Mutations in a minibinder against bacterial ribosomal protein uS17

The target is the bacterial small ribosomal subunit protein uS17: MPKKQLSGRVVSDKMQKTRVVEVETVKAHPKYQRRYRSHRRYKAHDEENQYHTGDKVTIEETRPLSKDKRWRIMKRI

The starting design is a 79-residue minibinder: DLAELVEILKRIRDNMRESQRELVQTIRELRELIKKGASKKEILEKLERIRRLIRWLFDYERSFRRRERRIERKIAANQ

Predicted structure:
């Protein structure tokens, strides 16, 4: 199965090797069959501390690296 | 080192400037939508975009100030 990928913006680079990325997704409401926009923040791994606040990035789902970190930054867009 | 910190500051500043330009453009687009009598949905989506851009600019500024303080500390430590 291919790993899930999302695109978003880095909103915090405060933590070492970790970036907070905000992602907009379009979801379908299960009851009303309407689409709506949802914004979520993900902790993504950045081994080299190379991504910084405001960068547009892709993140990829990975094996859990910690309790709250299941994503890795793959590239800057 | 200090040179690397300065380059990170420049990158965050450039990201801030880009989003500031996007905010101005989005406000212009909102004004045009209102003038043309666009739907409530279109107007509210544009307003939400504006709100998001403003929130991102606050996040960018916090990151910029944090890095700026680190540079100031390094300069003070060399005296």

Every structure and outcome here is a computed view of the interface, and none is a laboratory measurement.

The first mutant, W56R/D59N, is predicted to bind far more weakly than the starting design. Both positions lie on the binder's second helix, where W56 rests against target R9 and hydrogen bonds to target E22, while D59 touches target V11 and forms a salt bridge with target R41. The mutant has no reliable placement on the target. Putting a positive charge beside R9 and removing the charge that pairs with R41 could each be costly, and their effects cannot be separated here.

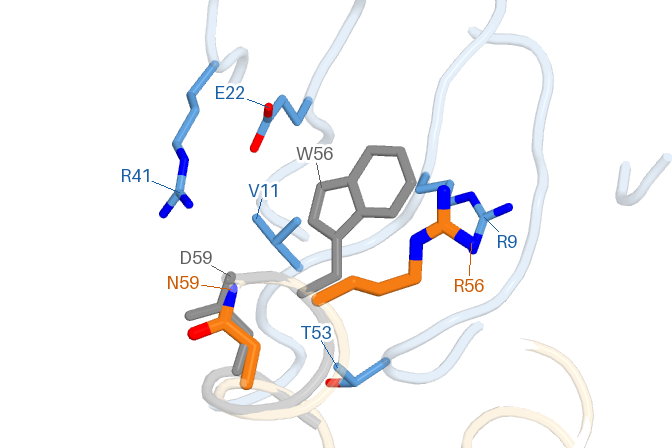
W56R/D59N laid onto the earlier pose near target R9, V11, E22 and R41, with old side chains in gray, new ones in orange and target residues in blue. Throughout, dashed lines are the polar contacts of just the one model drawn; the text goes by what most predictions agree on, which may be fewer bonds.

With K36R/W56N, computed binding drops sharply. Binder K36, on the first helix, has no consistent contact with the target, and arginine preserves its charge. Suspicion therefore falls on position 56, where a small amide cannot cover target R9 as the broad tryptophan ring does. The complex is too uncertain to show new contacts.

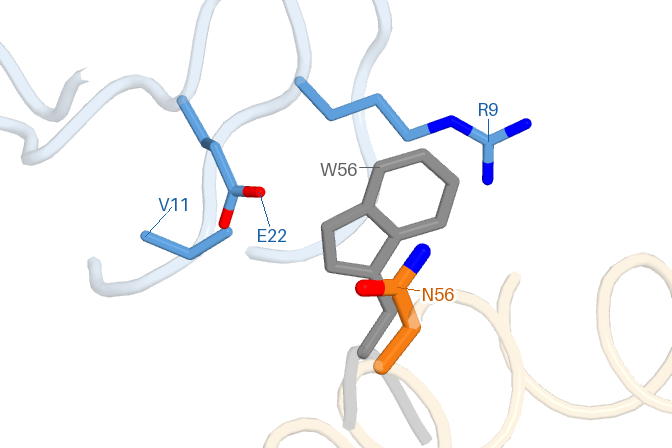
W56N laid onto the earlier pose, with target R9, V11 and E22.

R49E/Y60L also sends computed binding far down. On the second helix, R49 sits near the like charge of target R9, so glutamate looks reasonable there. However, binder Y60 hydrogen bonds to R9 and lies against target T53 and G54, and leucine has neither its hydroxyl nor its flat ring. No dependable pose emerges, and any benefit of R49E may be hidden by the loss of the tyrosine.

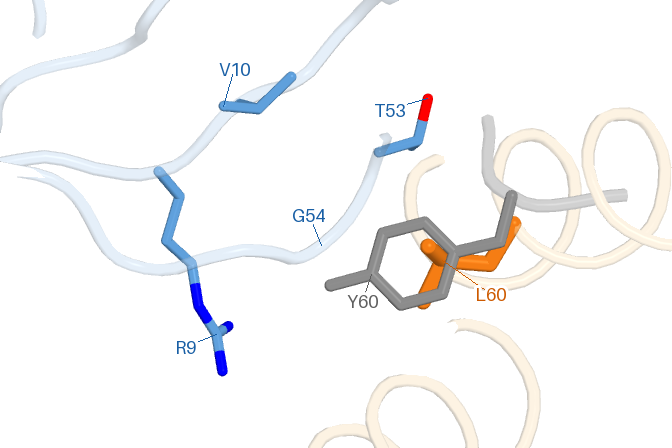
Y60L beside target R9, V10, T53 and G54.

R11L/W56Q is expected to bind much more weakly. Binder R11, on the first helix, hydrogen bonds to the backbone of target Q50, forms a salt bridge with target D55 and leans on target R76 despite their shared charge. Leucine can make neither polar interaction, while glutamine at 56 gives up the ring against target R9. With both helices altered, the mutant finds no convincing position, and either mutation could be responsible.

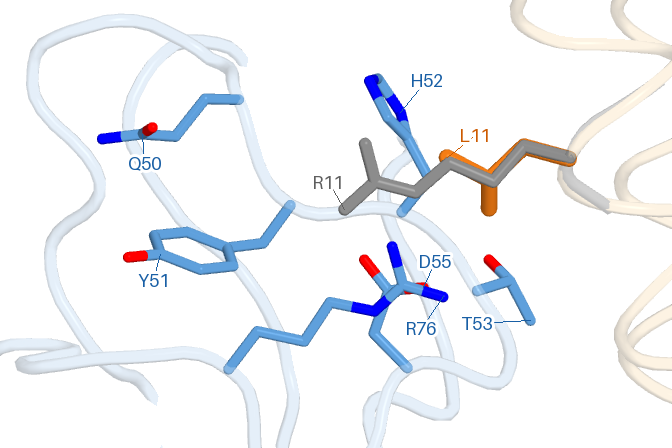
R11L laid onto the earlier pose, with target Q50, H52, D55 and R76.

For R11H/R67Q, computed binding is essentially unchanged. Binder H11 gives up arginine's links to target Q50 and R76, but it hydrogen bonds to target D55 and nestles against that residue and target H52. On the second helix, Q67 loses a salt bridge with target D13 and also escapes the nearby positive charge of target R19. Elsewhere, binder E45 gains a salt bridge with target R37. Gains and losses may balance, but neither arginine appears indispensable. The starting design remains the best design so far.

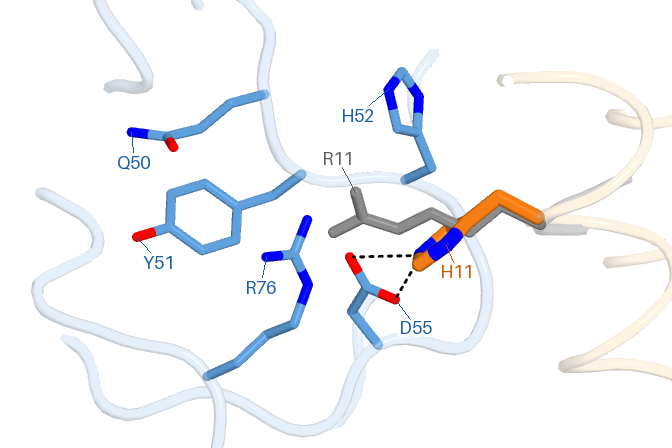
R11H among target Q50, Y51, H52, D55 and R76.

E22K alone lowers computed binding greatly. The binder's E22, on the first helix, forms a salt bridge with target R9, and lysine leaves the binder without a well-defined pose. The likely cause is that an attraction becomes a repulsion, in a region where the target also presents the positive K56.

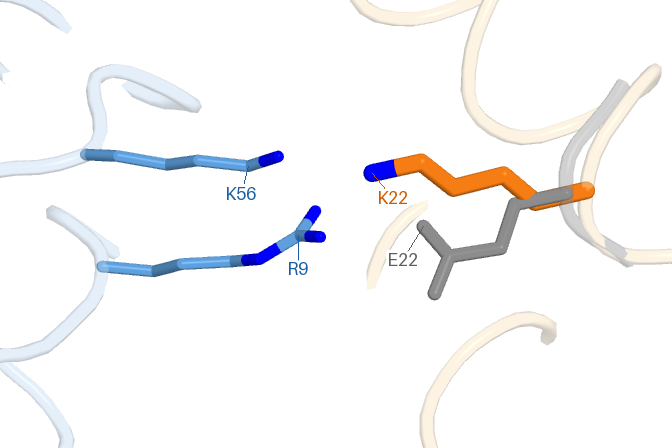
Binder E22K laid onto the earlier pose, with target R9 and K56.

The Y60R mutant is predicted to bind far more weakly. Arginine is long and can donate hydrogen bonds, but it replaces the ring lying on target T53 and G54 with a flexible chain and brings positive charge toward target R9. Its placement is unresolved. Together with the earlier leucine mutant, this suggests that the site prefers tyrosine's flat shape, which can approach a glycine closely.

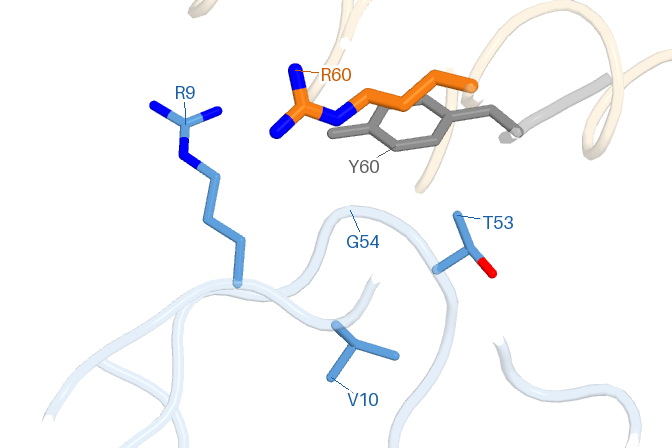
Y60R beside target R9, V10, T53 and G54.

When W56Q is made by itself, computed binding falls steeply, again without a trustworthy pose. Glutamine could in principle hydrogen bond to target E22, but it offers much less surface to target R9, so hydrogen bonding ability alone seems insufficient. This mutation is enough to account for the result of R11L/W56Q, which leaves the effect of R11L unknown.

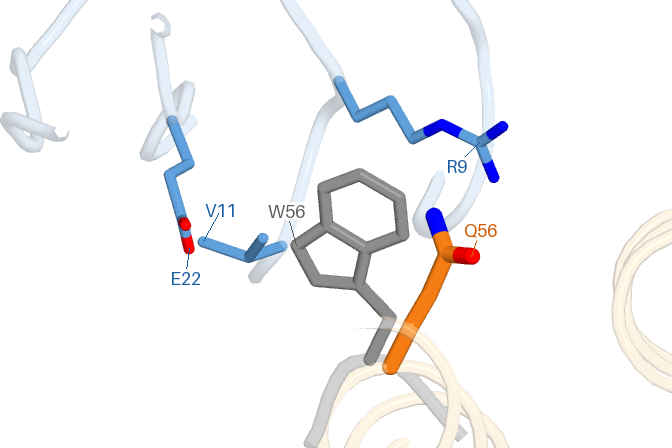
W56Q laid onto the earlier pose, with target R9, V11 and E22.

S19T/W56E brings a large fall in computed binding. Binder S19, on the first helix, hydrogen bonds to target R9, and threonine retains a hydroxyl for that role. Glutamate at 56 might pair with R9, but it removes the ring and faces the negative target E22. No settled complex is predicted. The other substitutions at 56 make W56E the likelier cause, and the pair says little about S19T.

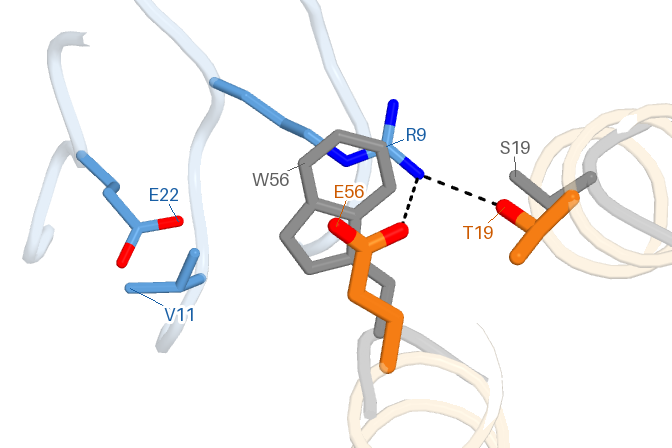
S19T/W56E near target R9, V11 and E22.

K41E/E48D is predicted to bind more tightly than the starting design. Neither of these second-helix residues had a steady target contact before. Now binder E41 forms a salt bridge with target R34, while D48 only grazes target H39. Salt bridges also appear between binder E45 and target R37, and between binder R52 and target E24. A more acidic helix plausibly suits this arginine-rich stretch of the target, although neither mutation is tested alone. Both are carried forward in what is now the best design so far.

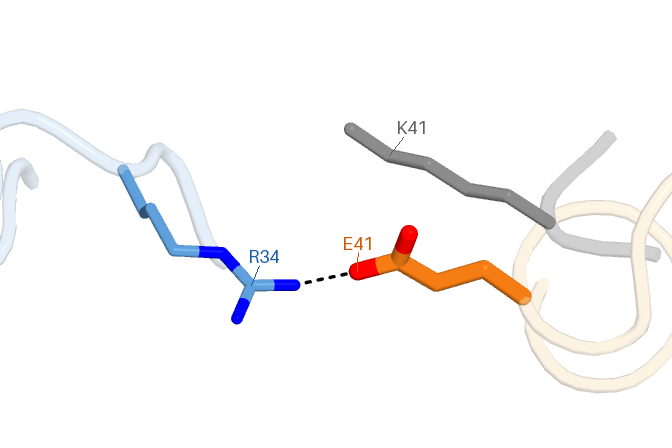
Binder K41E with target R34.

On that background, W56L takes computed binding down. Leucine still lies against target R9, but it loses tryptophan's packing and hydrogen bond with target E22. Unlike the polar replacements tried on the starting design, it keeps a defined pose. Nonpolar bulk seems to do part of the job here, while tryptophan supplies both a wide surface and a ring NH that can donate a hydrogen bond.

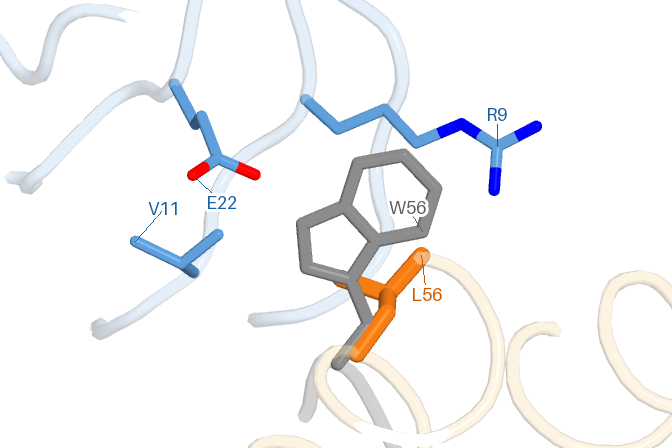
W56L with target R9, V11 and E22.

I12V is expected to bind more weakly than the best design so far. On the first helix, I12 only brushes target D13, H52 and T53. The shorter valine stays marginally in touch with H52 and T53, and binder S63 gains a hydrogen bond to target D13. These contacts do not readily explain the decline, though the missing methyl group may help fill space at the interface or between the helices.

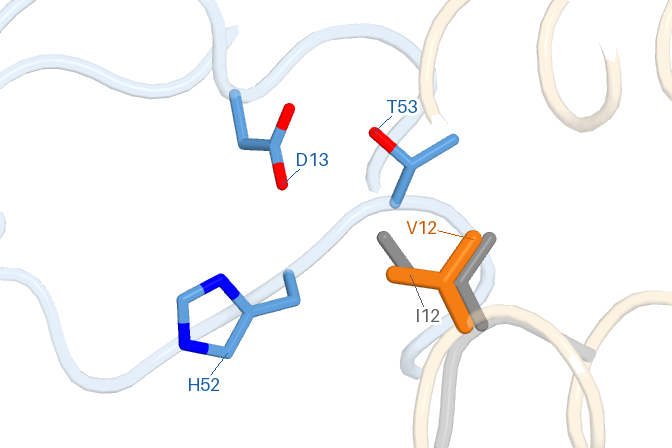
I12V near target D13, H52 and T53.

Computed binding goes far down with R11F/E22D, and no clear pose remains. Phenylalanine at binder position 11 cannot hydrogen bond to target D55, as both arginine and histidine do. Aspartate at binder position 22 keeps the negative charge but is shorter, so it may struggle to reach target R9. Either explanation is plausible, and the mutant does not distinguish them.

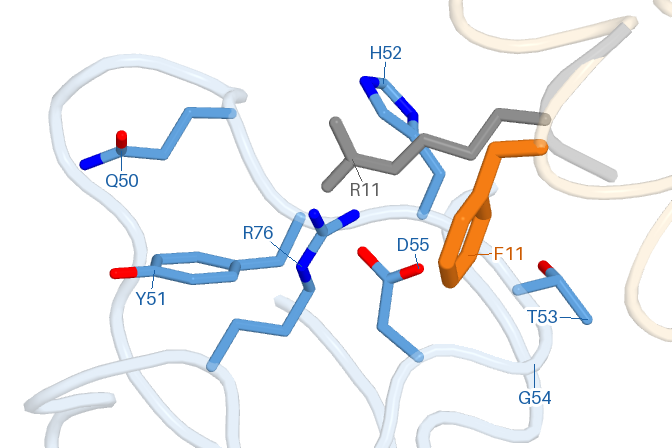
R11F laid onto the earlier pose, with target Q50, H52, D55 and R76.

The R52Y/R55F mutant is predicted to bind much more weakly. In the best design so far, binder R52 forms a salt bridge with target E24 and both touches and hydrogen bonds to target H39. Binder R55 pairs with target E22, though it is also near the positive target R41. The aromatic replacements cannot be placed with confidence. Removing both charges probably leaves these target glutamates without their salt bridge partners, and the rigid rings may also fit poorly.

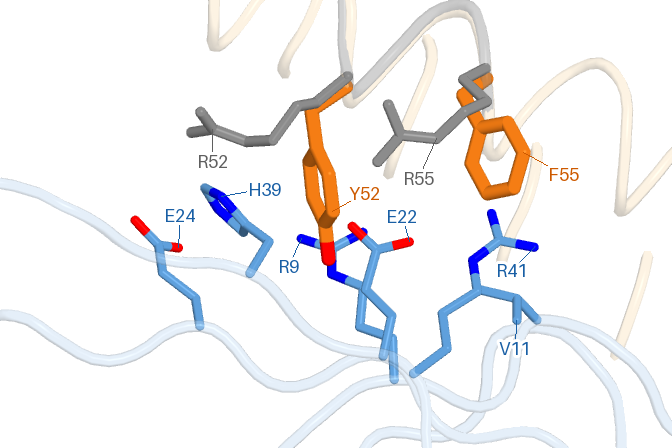
R52Y/R55F laid onto the earlier pose, with target E22, E24, H39 and R41.

I8H produces a steep drop in computed binding. Like isoleucine, histidine at this first-helix position rests against target H52. Around it, binder R11 loses its hydrogen bond to the target Q50 backbone and comes against H52, while binder S63 gains a hydrogen bond to target D13. A polar ring may suit this spot less well than a branched hydrocarbon, but such modest contact changes do not account for the size of the drop.

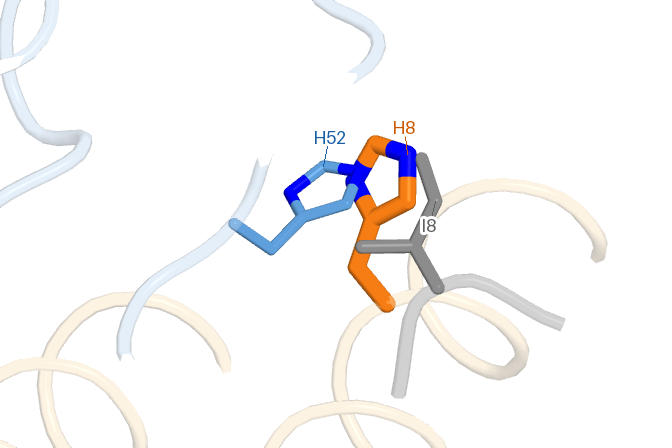
I8H against target H52.

With S19T alone, computed binding goes up. Threonine keeps serine's hydrogen bond to target R9 and adds a methyl group. Elsewhere, binder R11 comes against target H52, and binder D59 lies close to the like charge of target E22. The contacts offer no clear cause, although the branched side chain may hold its hydroxyl more steadily. The gain supports attributing the earlier S19T/W56E result to the loss of tryptophan. S19T joins K41E/E48D in the best design so far.

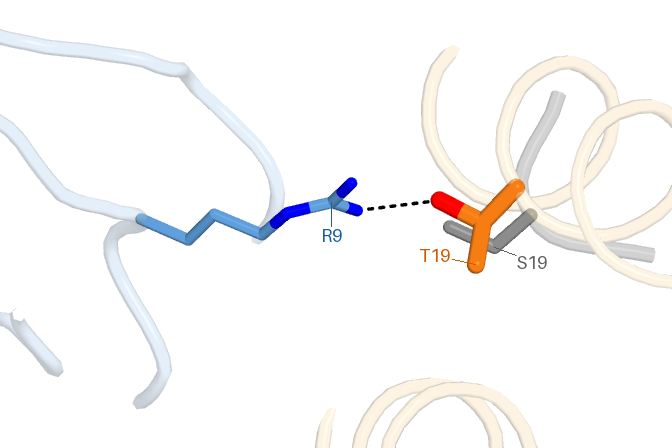
S19T with target R9.

I8A/R52F is predicted to bind more weakly than that design. Binder A8 still touches target H52 with a much smaller side chain. Binder F52 stays against target H39 and removes a like charge near target R37, but it gives up the hydrogen bond to H39 and the salt bridge with target E24. Binder R11 also loses its bond to the target Q50 backbone, as it did with I8H, and binder E22 loses a salt bridge with target K56. Keeping the packing partners is apparently not enough, though the cost cannot be assigned to either mutation.

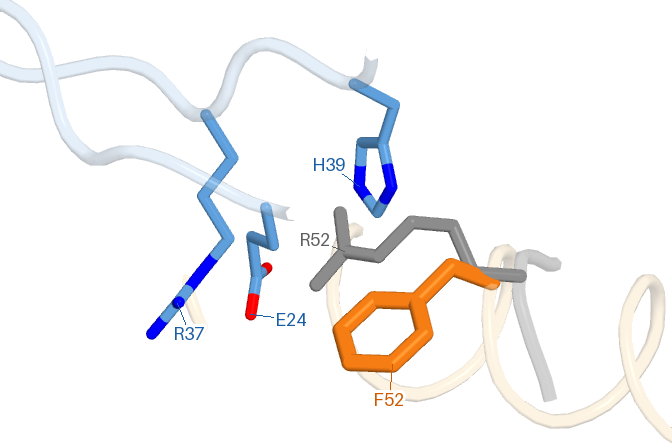
R52F with target E24, R37 and H39.

D59N by itself reduces computed binding. Binder D59 forms a salt bridge with target R41 while sitting near the negative target E22. The similarly sized but neutral asparagine makes only glancing contact with target V11, R41 and T53, and binder W56 no longer packs against target E22. The attraction to R41 appears to be worth more than relief from the neighboring repulsion, so D59 is retained.

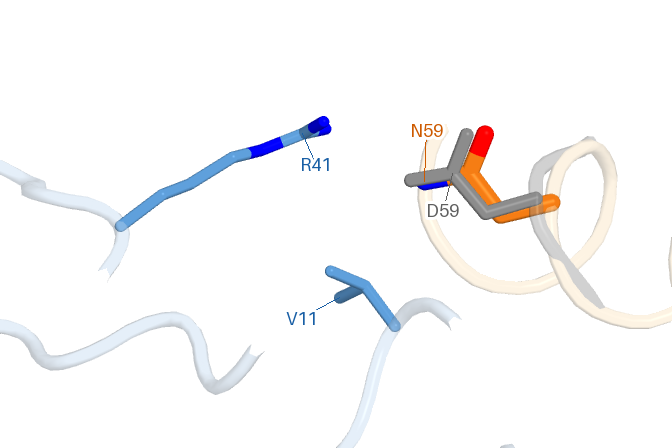
D59N with target V11 and R41.

The best design overall carries S19T/K41E/E48D and has a confidently modelled interface, with tighter predicted binding than the starting design.

Its sequence is: DLAELVEILKRIRDNMRETQRELVQTIRELRELIKKGASKEEILEKLDRIRRLIRWLFDYERSFRRRERRIERKIAANQ

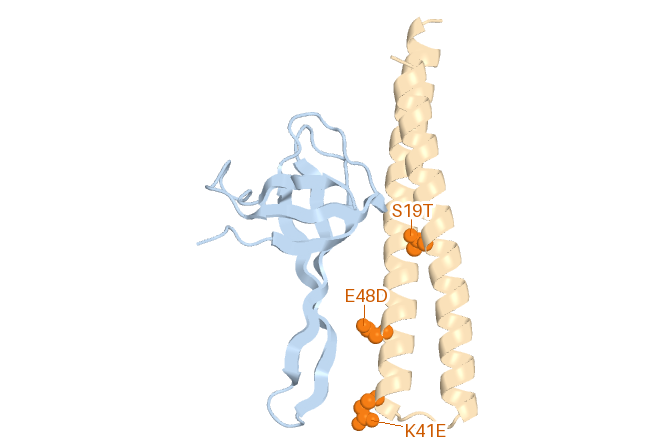
The whole final complex, with the target in pale blue, the binder in pale orange and the side chains that differ from the start as orange spheres.

Against uS17, the predictions favor an aromatic center surrounded by matched charges. Binder position 56 wants tryptophan across target R9 and E22, where leucine loses ground and polar or charged replacements lose far more. Position 60 favors tyrosine over target T53 and G54. On the first helix, the preferred side chains are glutamate at 22 for target R9 and K56, threonine at 19 for R9, and isoleucine at 8 and 12 near target H52. Position 11 seems to need a hydrogen bond donor for target D55, and histidine is tolerated there when accompanied by R67Q.

Along the second helix, the favored pattern places glutamates at 41 and 45 opposite target R34 and R37, aspartate at 59 opposite target R41, and arginines at 52 and 55 opposite target E24 and E22. The evidence for 41, 52 and 55 comes from double mutants, and 45 is never varied. The predictions argue against replacing either central aromatic residue, putting a positive charge at binder position 22, or trading charged partners for aromatic rings. They also counsel against neutralizing D59 merely because a like charge is nearby, since the salt bridge it makes appears to matter more.